# Antibody substitutions against a DUF4174 domain protein

The target was a DUF4174 domain-containing protein from Algoriphagus.

Target sequence: MIRLGIIGLVLVTWILQAEQGMELKDFRWENRVLILRDVQLGEINEDDFKERKLVYVQFLSDTLSATNFEGEIEPESFKEFLDIRPTENWFLIGLDGGLKSKGSKLPKISDIFRIIDAMPMRQSEMRKGKKDGKF

Starting antibody Fv, with heavy (HC) and light (LC) chains each numbered sequentially: VH: EVQLVESGGGLVQPGGSLRLSCAASGYDFKDSTHHWVRQAPGKGLEWVARVFAKRGRASYNQKFKGRFTLSVDNSKNTAYLQMNSLRAEDTAVYYCARHQLRWWGQGTLVTVSS VL: DIQMTQSPSSLSASVGDRVTITCRSSQSSSRGYYFNAAHWYQQKPGKAPKLLIYTTSILQSGVPSRFSGSGSGTDFTLTISSLQPEDFATYFCSQYFYFTHTFGQGTKVEIK

A model of the two together, with the target as the first chain:
């Protein structure tokens, strides 16, 4: 079924590209998100991130340079988030999509984990994991 | 543990069709990107296609345009490669892989011969 | 249309040797691509490829520290600091640009 003309073909191409990846808002109630601008996380312990449902999305020079997300990222939504926040280089987004913490100098990843582990929803996740014997 | 198991390979005549399957377990299939990569006997690796399972739309190596279709069934944690109009040069071991080709299956052999 | 060129195509080495393999991308414009980095794979006969290094320099879990990667732009290097008997294999590089992957032709490392 053909739904669109020539102008619609160009728009459909852009829509299809956006549908290939996760926008920042798509992580709400899926993952906590650590957004990085011009700072590098380097090697990570994958299990520590997975336990906390934590995805990081790293930009260097306006280019998506690294992530632990196994699917696809739509980078423009993250760039829009960053464009209106020019003074910080890292941002921690909670499961509810809210900005929980931010700063210029990236702290040790253990400090990020400490912030996450203090969240009520994270504490509930840890209690469920202990009862189920998964941790 | 992460497992990727290919199946559906075999002997087929030129012009024929095969559907390969990649059964996956041990990770969140829906939140991963899945790939097919092939290797002709004695040759290097050639990327075929990828799909982000949550979105279901695939991208292909232009070489295979119109002949191969990659799809997923999220309820079965399975990716499929439908191969049509097969040619002798399509003879290869076909691997499935995930997450920027970080994890690989064992491969399944496709032989296209008259 | 990206091409990756590996060098050398084969080499002979002894246990304990330092081995260096290079990979060059033909793509001179990486602006607007998601990832501008190289990945490295090891493949033994009859086996699937195994990831060693991703995103140019990050070691995959379980891979020995004698493997390392470096590079930027279009030029990438895999180094094995002290070759072990289990390291005799074929090595491939790859890149991911704009939802497509491209592999180098491979480098076979053989026992001298």
């Amino acid at each position: 079924m053909i739904r669109l003309g020539i102008i619609g073909l160009v728009l459909v191409t852009w829509i299809l590209q956006a549908e290939q990846g996760m926008e920042l808002k798509d992580f709400r109630w899926e993952n906590r998100v650590l957004i990085l601008r011009d700072v590098q996380l380097g090697e990570i312990n994958e299990d520590d991130f997975k336990e906390r449902k934590l995805v990081y999305v790293q930009f260097l020079s306006d280019t998506l340079s690294a992530t632990n997300f196994e699917g696809e990222i739509e980078p423009e939504s993250f760039k829009e988030f960053l464009d209106i926040r020019p003074t910080e280089n890292w941002f921690l987004i909670g499961l509810d999509g809210g900005l929980k913490s931010k700063g210029s100098k990236l702290p040790k990843i253990s400090d990020i984990f400490r912030i996450i582990d203090a969240m009520p929803m994270r504490q509930s996740e840890m209690r469920k994991g202990k009862k189920d014997g998964k941790f | 543990e992460v497992q990727l198991v290919e199946s559906g390979g075999g002997l087929v005549q030129p012009g024929g069709s095969l559907r390969l399957s990649c059964a996956a377990s041990g990770y969140d299939f829906k939140d991963s990107t899945h790939h097919w990569v092939r290797q002709a006997p004695g040759k290097g690796l050639e990327w075929v296609a990828r799909v982000f399972a949550k979105r279901g739309r695939a991208s292909y190596n232009q070489k295979f345009k119109g002949r191969f279709t990659l799809s997923v069934d999220n309820s079965k944690n399975t990716a499929y490669l439908q191969m049509n109009s097969l040619r002798a040069e399509d003879t290869a071991v076909y691997y499935c892989a995930r997450h920027q080709l970080r994890w690989w299956g064992q491969g399944t052999l496709v032989t296209v011969s008259s | 249309d990206i091409q990756m060129t590996q060098s050398p195509s084969s080499l002979s080495a002894s246990v304990g040797d330092r081995v260096t393999i290079t990979c060059r991308s033909s793509q001179s414009s990486s602006r607007g691509y998601y990832f501008n980095a190289a990945h490295w794979y090891q493949q033994k006969p009859g086996k699937a490829p195994k990831l060693l290094i991703y995103t140019t320099s990050i070691l995959q879990s379980g891979v020995p520290s004698r493997f390392s990667g470096s590079g930027s732009g279009t030029d990438f290097t895999l180094t094995i600091s002290s070759l072990q008997p289990e390291d005799f294999a074929t090595y491939f590089c790859s890149q991911y640009f704009y939802f497509t992957h491209t592999f180098g032709q491979g480098t076979k490392v053989e026992i001298k």

All structures and outcomes here were computed, so "better" and "poorer" reflect predictions rather than measured affinities.

## 1. HC R55S

With R55S in CDR-H2, predicted affinity was far lower than for the starting design, the first baseline. HC Arg55 had formed a salt bridge with target Asp26 and lain against target Glu19, hydrogen bonding to its backbone. Serine has neither the reach nor the charge for that role, and the variant could not be placed reliably on the target.

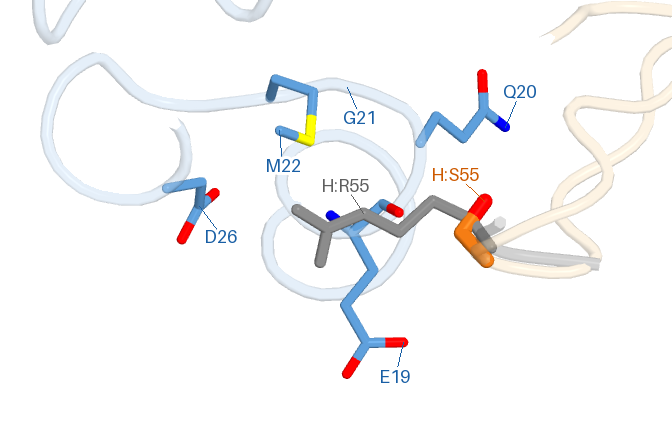
HC R55S overlaid on the baseline pose near target Glu19 and Asp26, with the old side chain gray, the new one orange and target residues blue. The close-ups each come from a single predicted structure, whose polar contacts are dashed; some don't hold up in repeat predictions, and the text doesn't count them.

## 2. HC S32R

The calculation strongly disfavored S32R in CDR-H1. HC Ser32 had hydrogen bonded to target Glu70. An arginine beside a glutamate might seem attractive, but no dependable binding pose emerged. Perhaps the long side chain did not fit where a small hydroxyl had served.

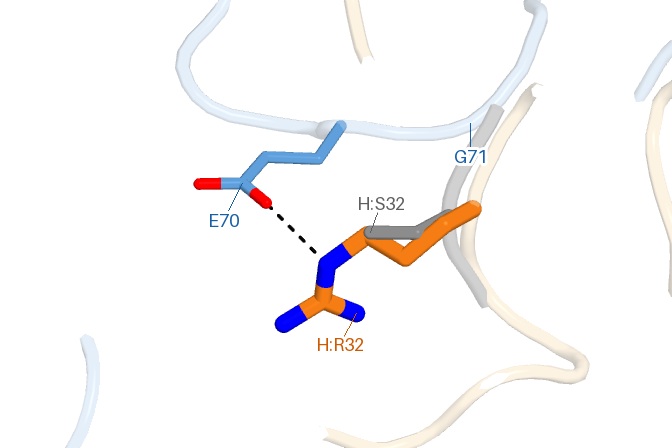
HC S32R beside target Glu70 and Gly71.

## 3. HC R55Y

R55Y made a much poorer predicted binder. Tyrosine offers more surface than serine and can donate a hydrogen bond, but it cannot reproduce the salt bridge from HC Arg55 to target Asp26. The pose was again uncertain, suggesting that bulk alone was no replacement for arginine.

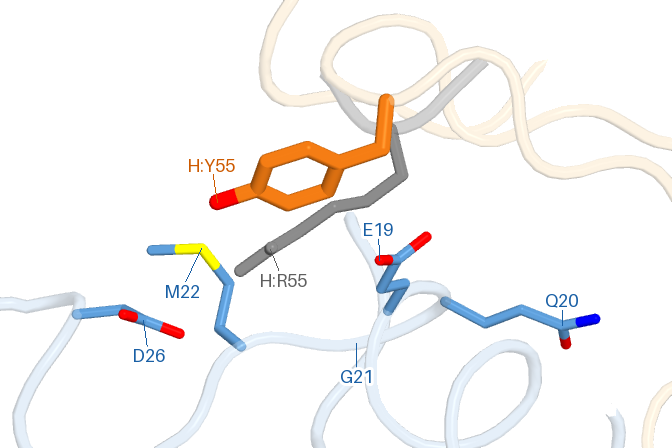
HC R55Y overlaid on the baseline pose near target Glu19, Met22 and Asp26.

## 4. HC R55N

Predicted affinity was also far lower with R55N. Asparagine keeps a hydrogen bond donor, though on a short, neutral side chain, and the model found no convincing placement for this variant. The length and charge that let HC Arg55 span target Glu19 and Asp26 probably mattered more than polarity alone.

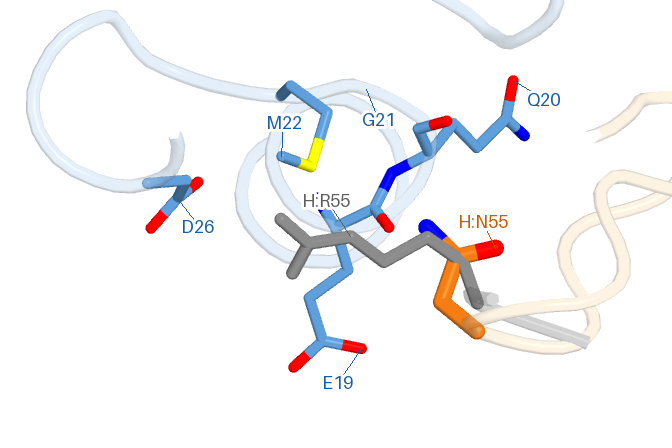
HC R55N overlaid on the baseline pose near target Glu19, Gly21 and Asp26.

## 5. HC R57W

R57W, also in CDR-H2, gave a better predicted binder. HC Arg57 had rested against target Leu16 without forming a salt bridge. Tryptophan instead lay across the target loop of Gln20, Gly21 and Met22, where a broad, flat ring plausibly suited the backbone exposed at glycine.

The pose shifted too. LC Phe99 gained contact with target Gly21, and HC Asp31 no longer sat close to the like charge of target Glu30. In exchange, HC Arg102 lost its salt bridge to target Glu46, and LC Phe35 left target Thr67. The gain may therefore have reflected the whole rearrangement. This variant became the baseline.

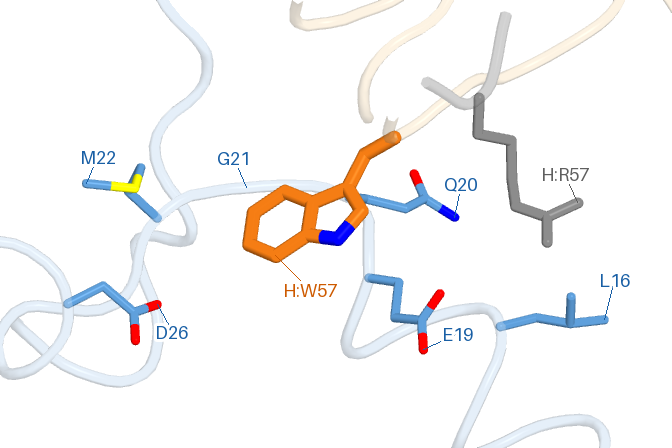
HC R57W with target Leu16, Gln20, Gly21 and Met22.

## 6. HC D31R

D31R in CDR-H1 was disfavored relative to the new baseline. HC Asp31 had made a backbone-to-backbone hydrogen bond with target Gly71. Arginine preserved it, adding a salt bridge to target Glu30 and a hydrogen bond to target Asn31. These apparent gains did not explain the result, and the aspartate was kept.

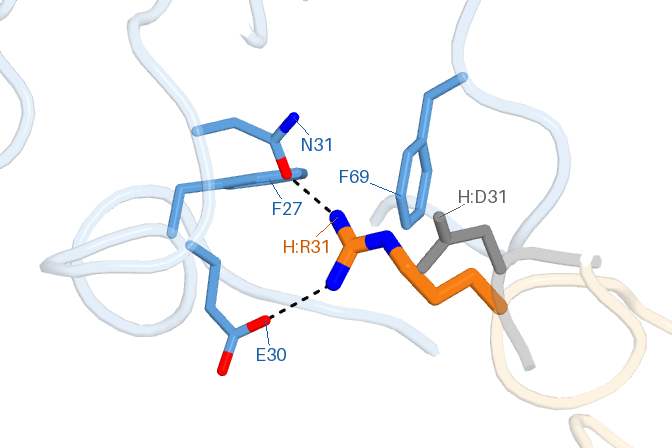
HC D31R near target Glu30 and Asn31.

## 7. HC R55F

R55F lowered predicted affinity sharply. In the shifted pose, HC Arg55 lay against target Met22, so a hydrophobic ring might have seemed a reasonable substitute. Yet the variant had no reliable pose. As with serine, tyrosine and asparagine, the loss of a flexible, positive side chain near an acidic surface was a possible cause.

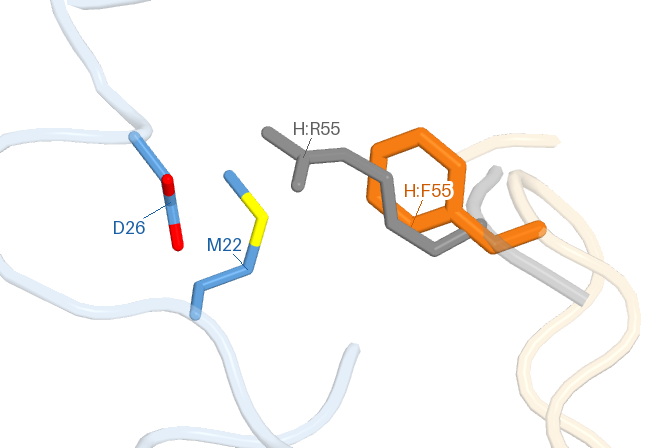
HC R55F near target Met22 and Asp26.

## 8. HC R50Y

The R50Y variant, in CDR-H2, was a far poorer predicted binder. HC Arg50 lay against target Glu72 in the baseline and had formed a salt bridge with it in the starting design. Tyrosine put a rigid, neutral ring at this acidic site, which may be why the antibody could no longer be positioned with confidence.

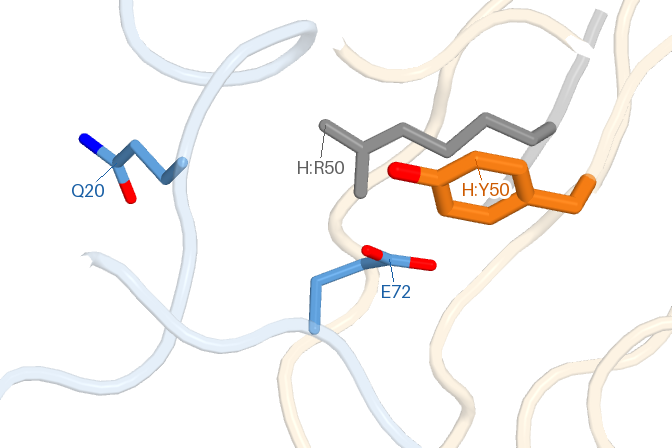
HC R50Y with target Gln20 and Glu72.

## 9. HC W57N

W57N was heavily disfavored by the calculation. HC Trp57 had covered target Gln20, Gly21 and Met22, whereas the asparagine variant yielded no trustworthy pose. A small amide presumably offered too little surface to hold that loop.

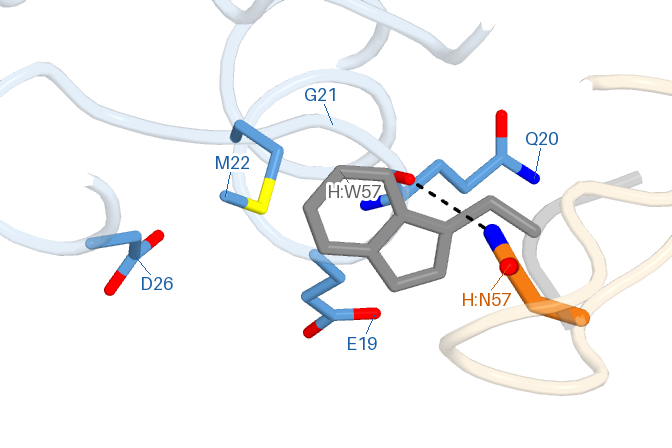
HC W57N beside target Gln20, Gly21 and Met22.

## 10. HC W57Y

Predicted affinity was lower with W57Y, though the drop was milder than with asparagine. Tyrosine met target Glu19 and Gln20 but gave up the tryptophan's contacts with Gly21 and Met22. LC Phe99 also lost target Gly21, while HC Phe52 gained target Glu72. The smaller ring seemed only a partial substitute, so tryptophan stayed.

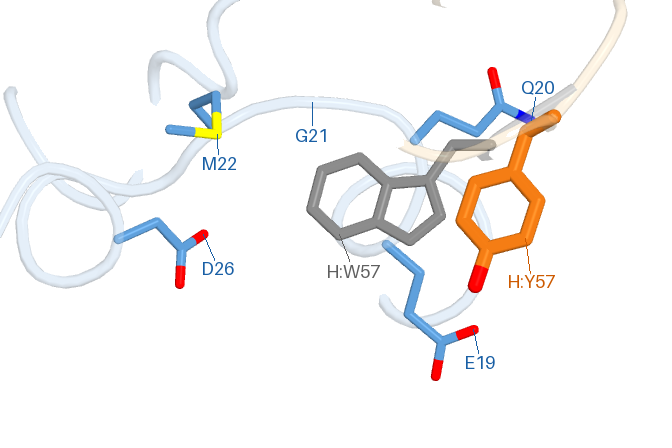
HC W57Y beside the target stretch from Glu19 to Met22.

## 11. HC R50I

R50I produced a much poorer predicted binder. Isoleucine is branched and nonpolar, with nothing to offer the carboxylate of target Glu72, which HC Arg50 had contacted. The placement was uncertain, as it had been with tyrosine. Together, the two results suggested a need for arginine's charge or reach here.

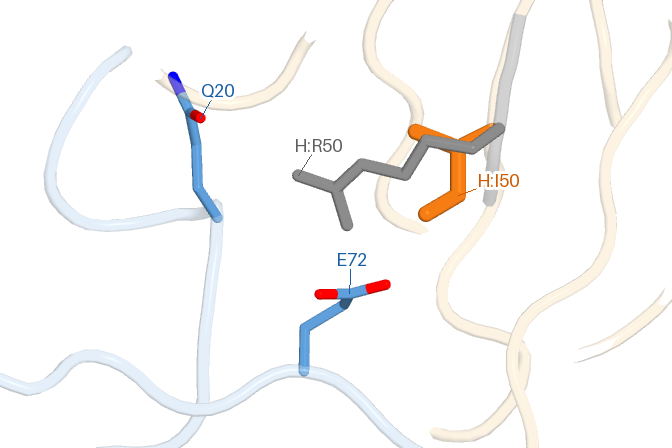
HC R50I overlaid on the baseline pose near target Gln20 and Glu72.

## 12. HC H99Y

With H99Y in CDR-H3, predicted affinity was far higher. HC His99 had contacted only target Glu70. Tyrosine kept that contact, extended onto target Glu46 and Asn68, and hydrogen bonded to both Glu46 and the Asn68 backbone. Its longer, hydroxyl-tipped ring apparently reached partners that histidine could not.

Other residues engaged as well. HC Gln100 hydrogen bonded to the backbone of target Thr67, HC Arg102 recovered its salt bridge with target Glu46, and LC Ile58 settled against target Gly42. The baseline now carried both R57W and H99Y.

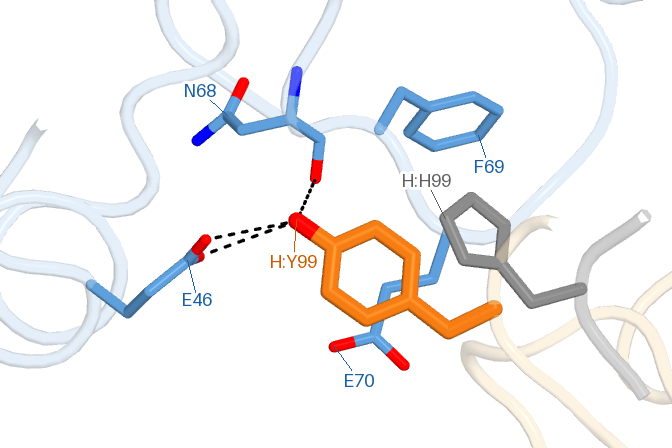
HC H99Y with target Glu46, Asn68, Phe69 and Glu70.

## 13. HC W57K

W57K was a poorer predicted binder than this baseline. Lysine only grazed target Leu16 and Glu19, where HC Trp57 had covered Gln20 through Met22. HC Arg55 gained a salt bridge to target Asp26 and a hydrogen bond to the target Gly21 backbone. However, HC Tyr99 no longer lay against target Glu46, and HC Gln100 lost its bond to target Thr67. Like the original arginine, a slender cation seemed less useful here than a broad ring.

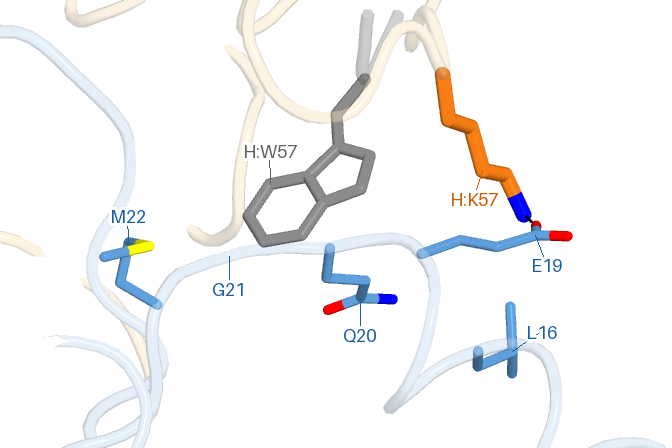
HC W57K near target Leu16 and the stretch from Glu19 to Met22.

## 14. HC S59D

The calculation disfavored S59D in CDR-H2. HC Ser59 had no consistent contact with the target, and aspartate merely brushed target Gln20. The contacts offered no clear explanation, although extra negative charge facing an acidic region may have contributed.

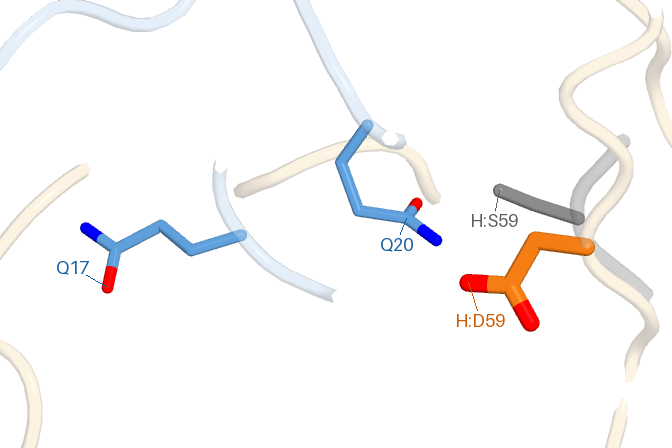
HC S59D near target Gln17 and Gln20.

## 15. LC N36D

N36D in CDR-L1 brought a large fall in predicted affinity. LC Asn36 had hydrogen bonded to the backbone of target Leu60 and rested on target Ser65. Aspartate lost both contacts and made only a glancing one with target Thr63. Despite its similar shape, it lacks the amide NH₂ that can donate to a backbone carbonyl, a likely reason for the loss. The disruption extended to CDR-H3, where HC Tyr99 lost its hold on target Glu46 and HC Gln100 its bond to target Thr67.

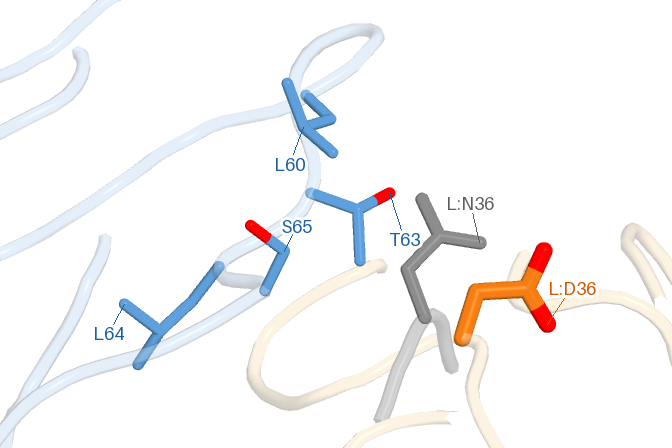
LC N36D with target Leu60, Thr63 and Ser65.

## 16. HC Y99S

Y99S gave a far poorer predicted binder. Serine touched and hydrogen bonded to target Glu70 but lacked the contacts that HC Tyr99 had made with target Glu46 and Asn68. HC Gln100 traded its bond to the target Thr67 backbone for one to target Glu72, and LC Ile58 lost target Glu43. A hydroxyl evidently was not enough without the ring to carry it across the site.

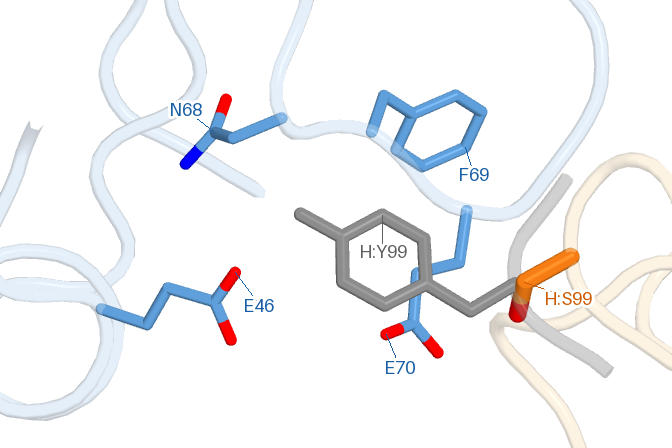
HC Y99S with target Glu46, Asn68 and Glu70.

## The best design

Variant 12, carrying HC R57W and HC H99Y, was the best overall. Its predicted affinity was far higher than that of the starting design, and its interface was modelled with confidence.

Final sequence: VH: EVQLVESGGGLVQPGGSLRLSCAASGYDFKDSTHHWVRQAPGKGLEWVARVFAKRGWASYNQKFKGRFTLSVDNSKNTAYLQMNSLRAEDTAVYYCARYQLRWWGQGTLVTVSS VL: DIQMTQSPSSLSASVGDRVTITCRSSQSSSRGYYFNAAHWYQQKPGKAPKLLIYTTSILQSGVPSRFSGSGSGTDFTLTISSLQPEDFATYFCSQYFYFTHTFGQGTKVEIK

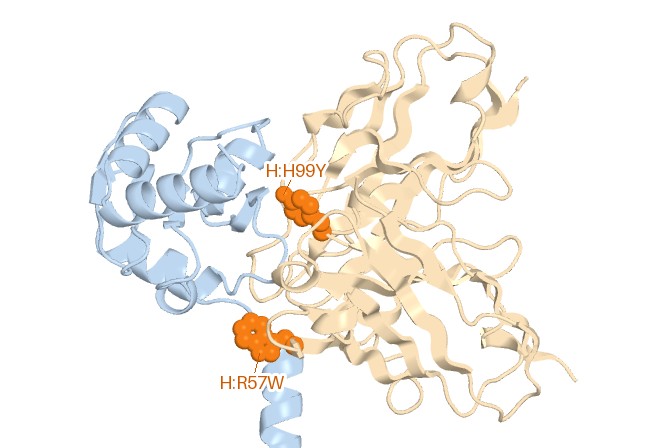
The final complex, with the target pale blue, the antibody pale orange and the side chains that differ from the start shown as orange spheres.

## What this target wants from a binder

The predictions favored well-fitted aromatic side chains within a largely acidic site. At HC position 57, tryptophan covered target Gln20 through Met22 and outperformed arginine, lysine, tyrosine and asparagine. At HC position 99, tyrosine linked target Glu46, Asn68 and Glu70, which neither histidine nor serine did.

Existing positive charges were worth keeping. In the final model, HC Arg50 paired with target Glu72, HC Arg98 with Glu70, HC Arg102 with Glu46 and HC Lys54 with Glu30. Of these, only Arg50 was tested, and both replacements were strongly disfavored. So was every replacement of HC Arg55, even though its final contact was with target Met22.

The calculation also preferred a small serine at HC position 32, beside target Glu70, and an amide at LC position 36, bonded to the target Leu60 backbone. Untested support came from HC Thr33 and LC Tyr96 at target Glu72, HC Gln100 along the target backbone, and HC Phe52 and LC Phe99 against the target loops.

The predictions argued against adding charge on the strength of a nearby partner alone: arginine was disfavored at HC positions 31 and 32, even where it formed a salt bridge. They also argued against new aspartates at HC position 59 and LC position 36, and against shrinking either of the favored aromatic rings.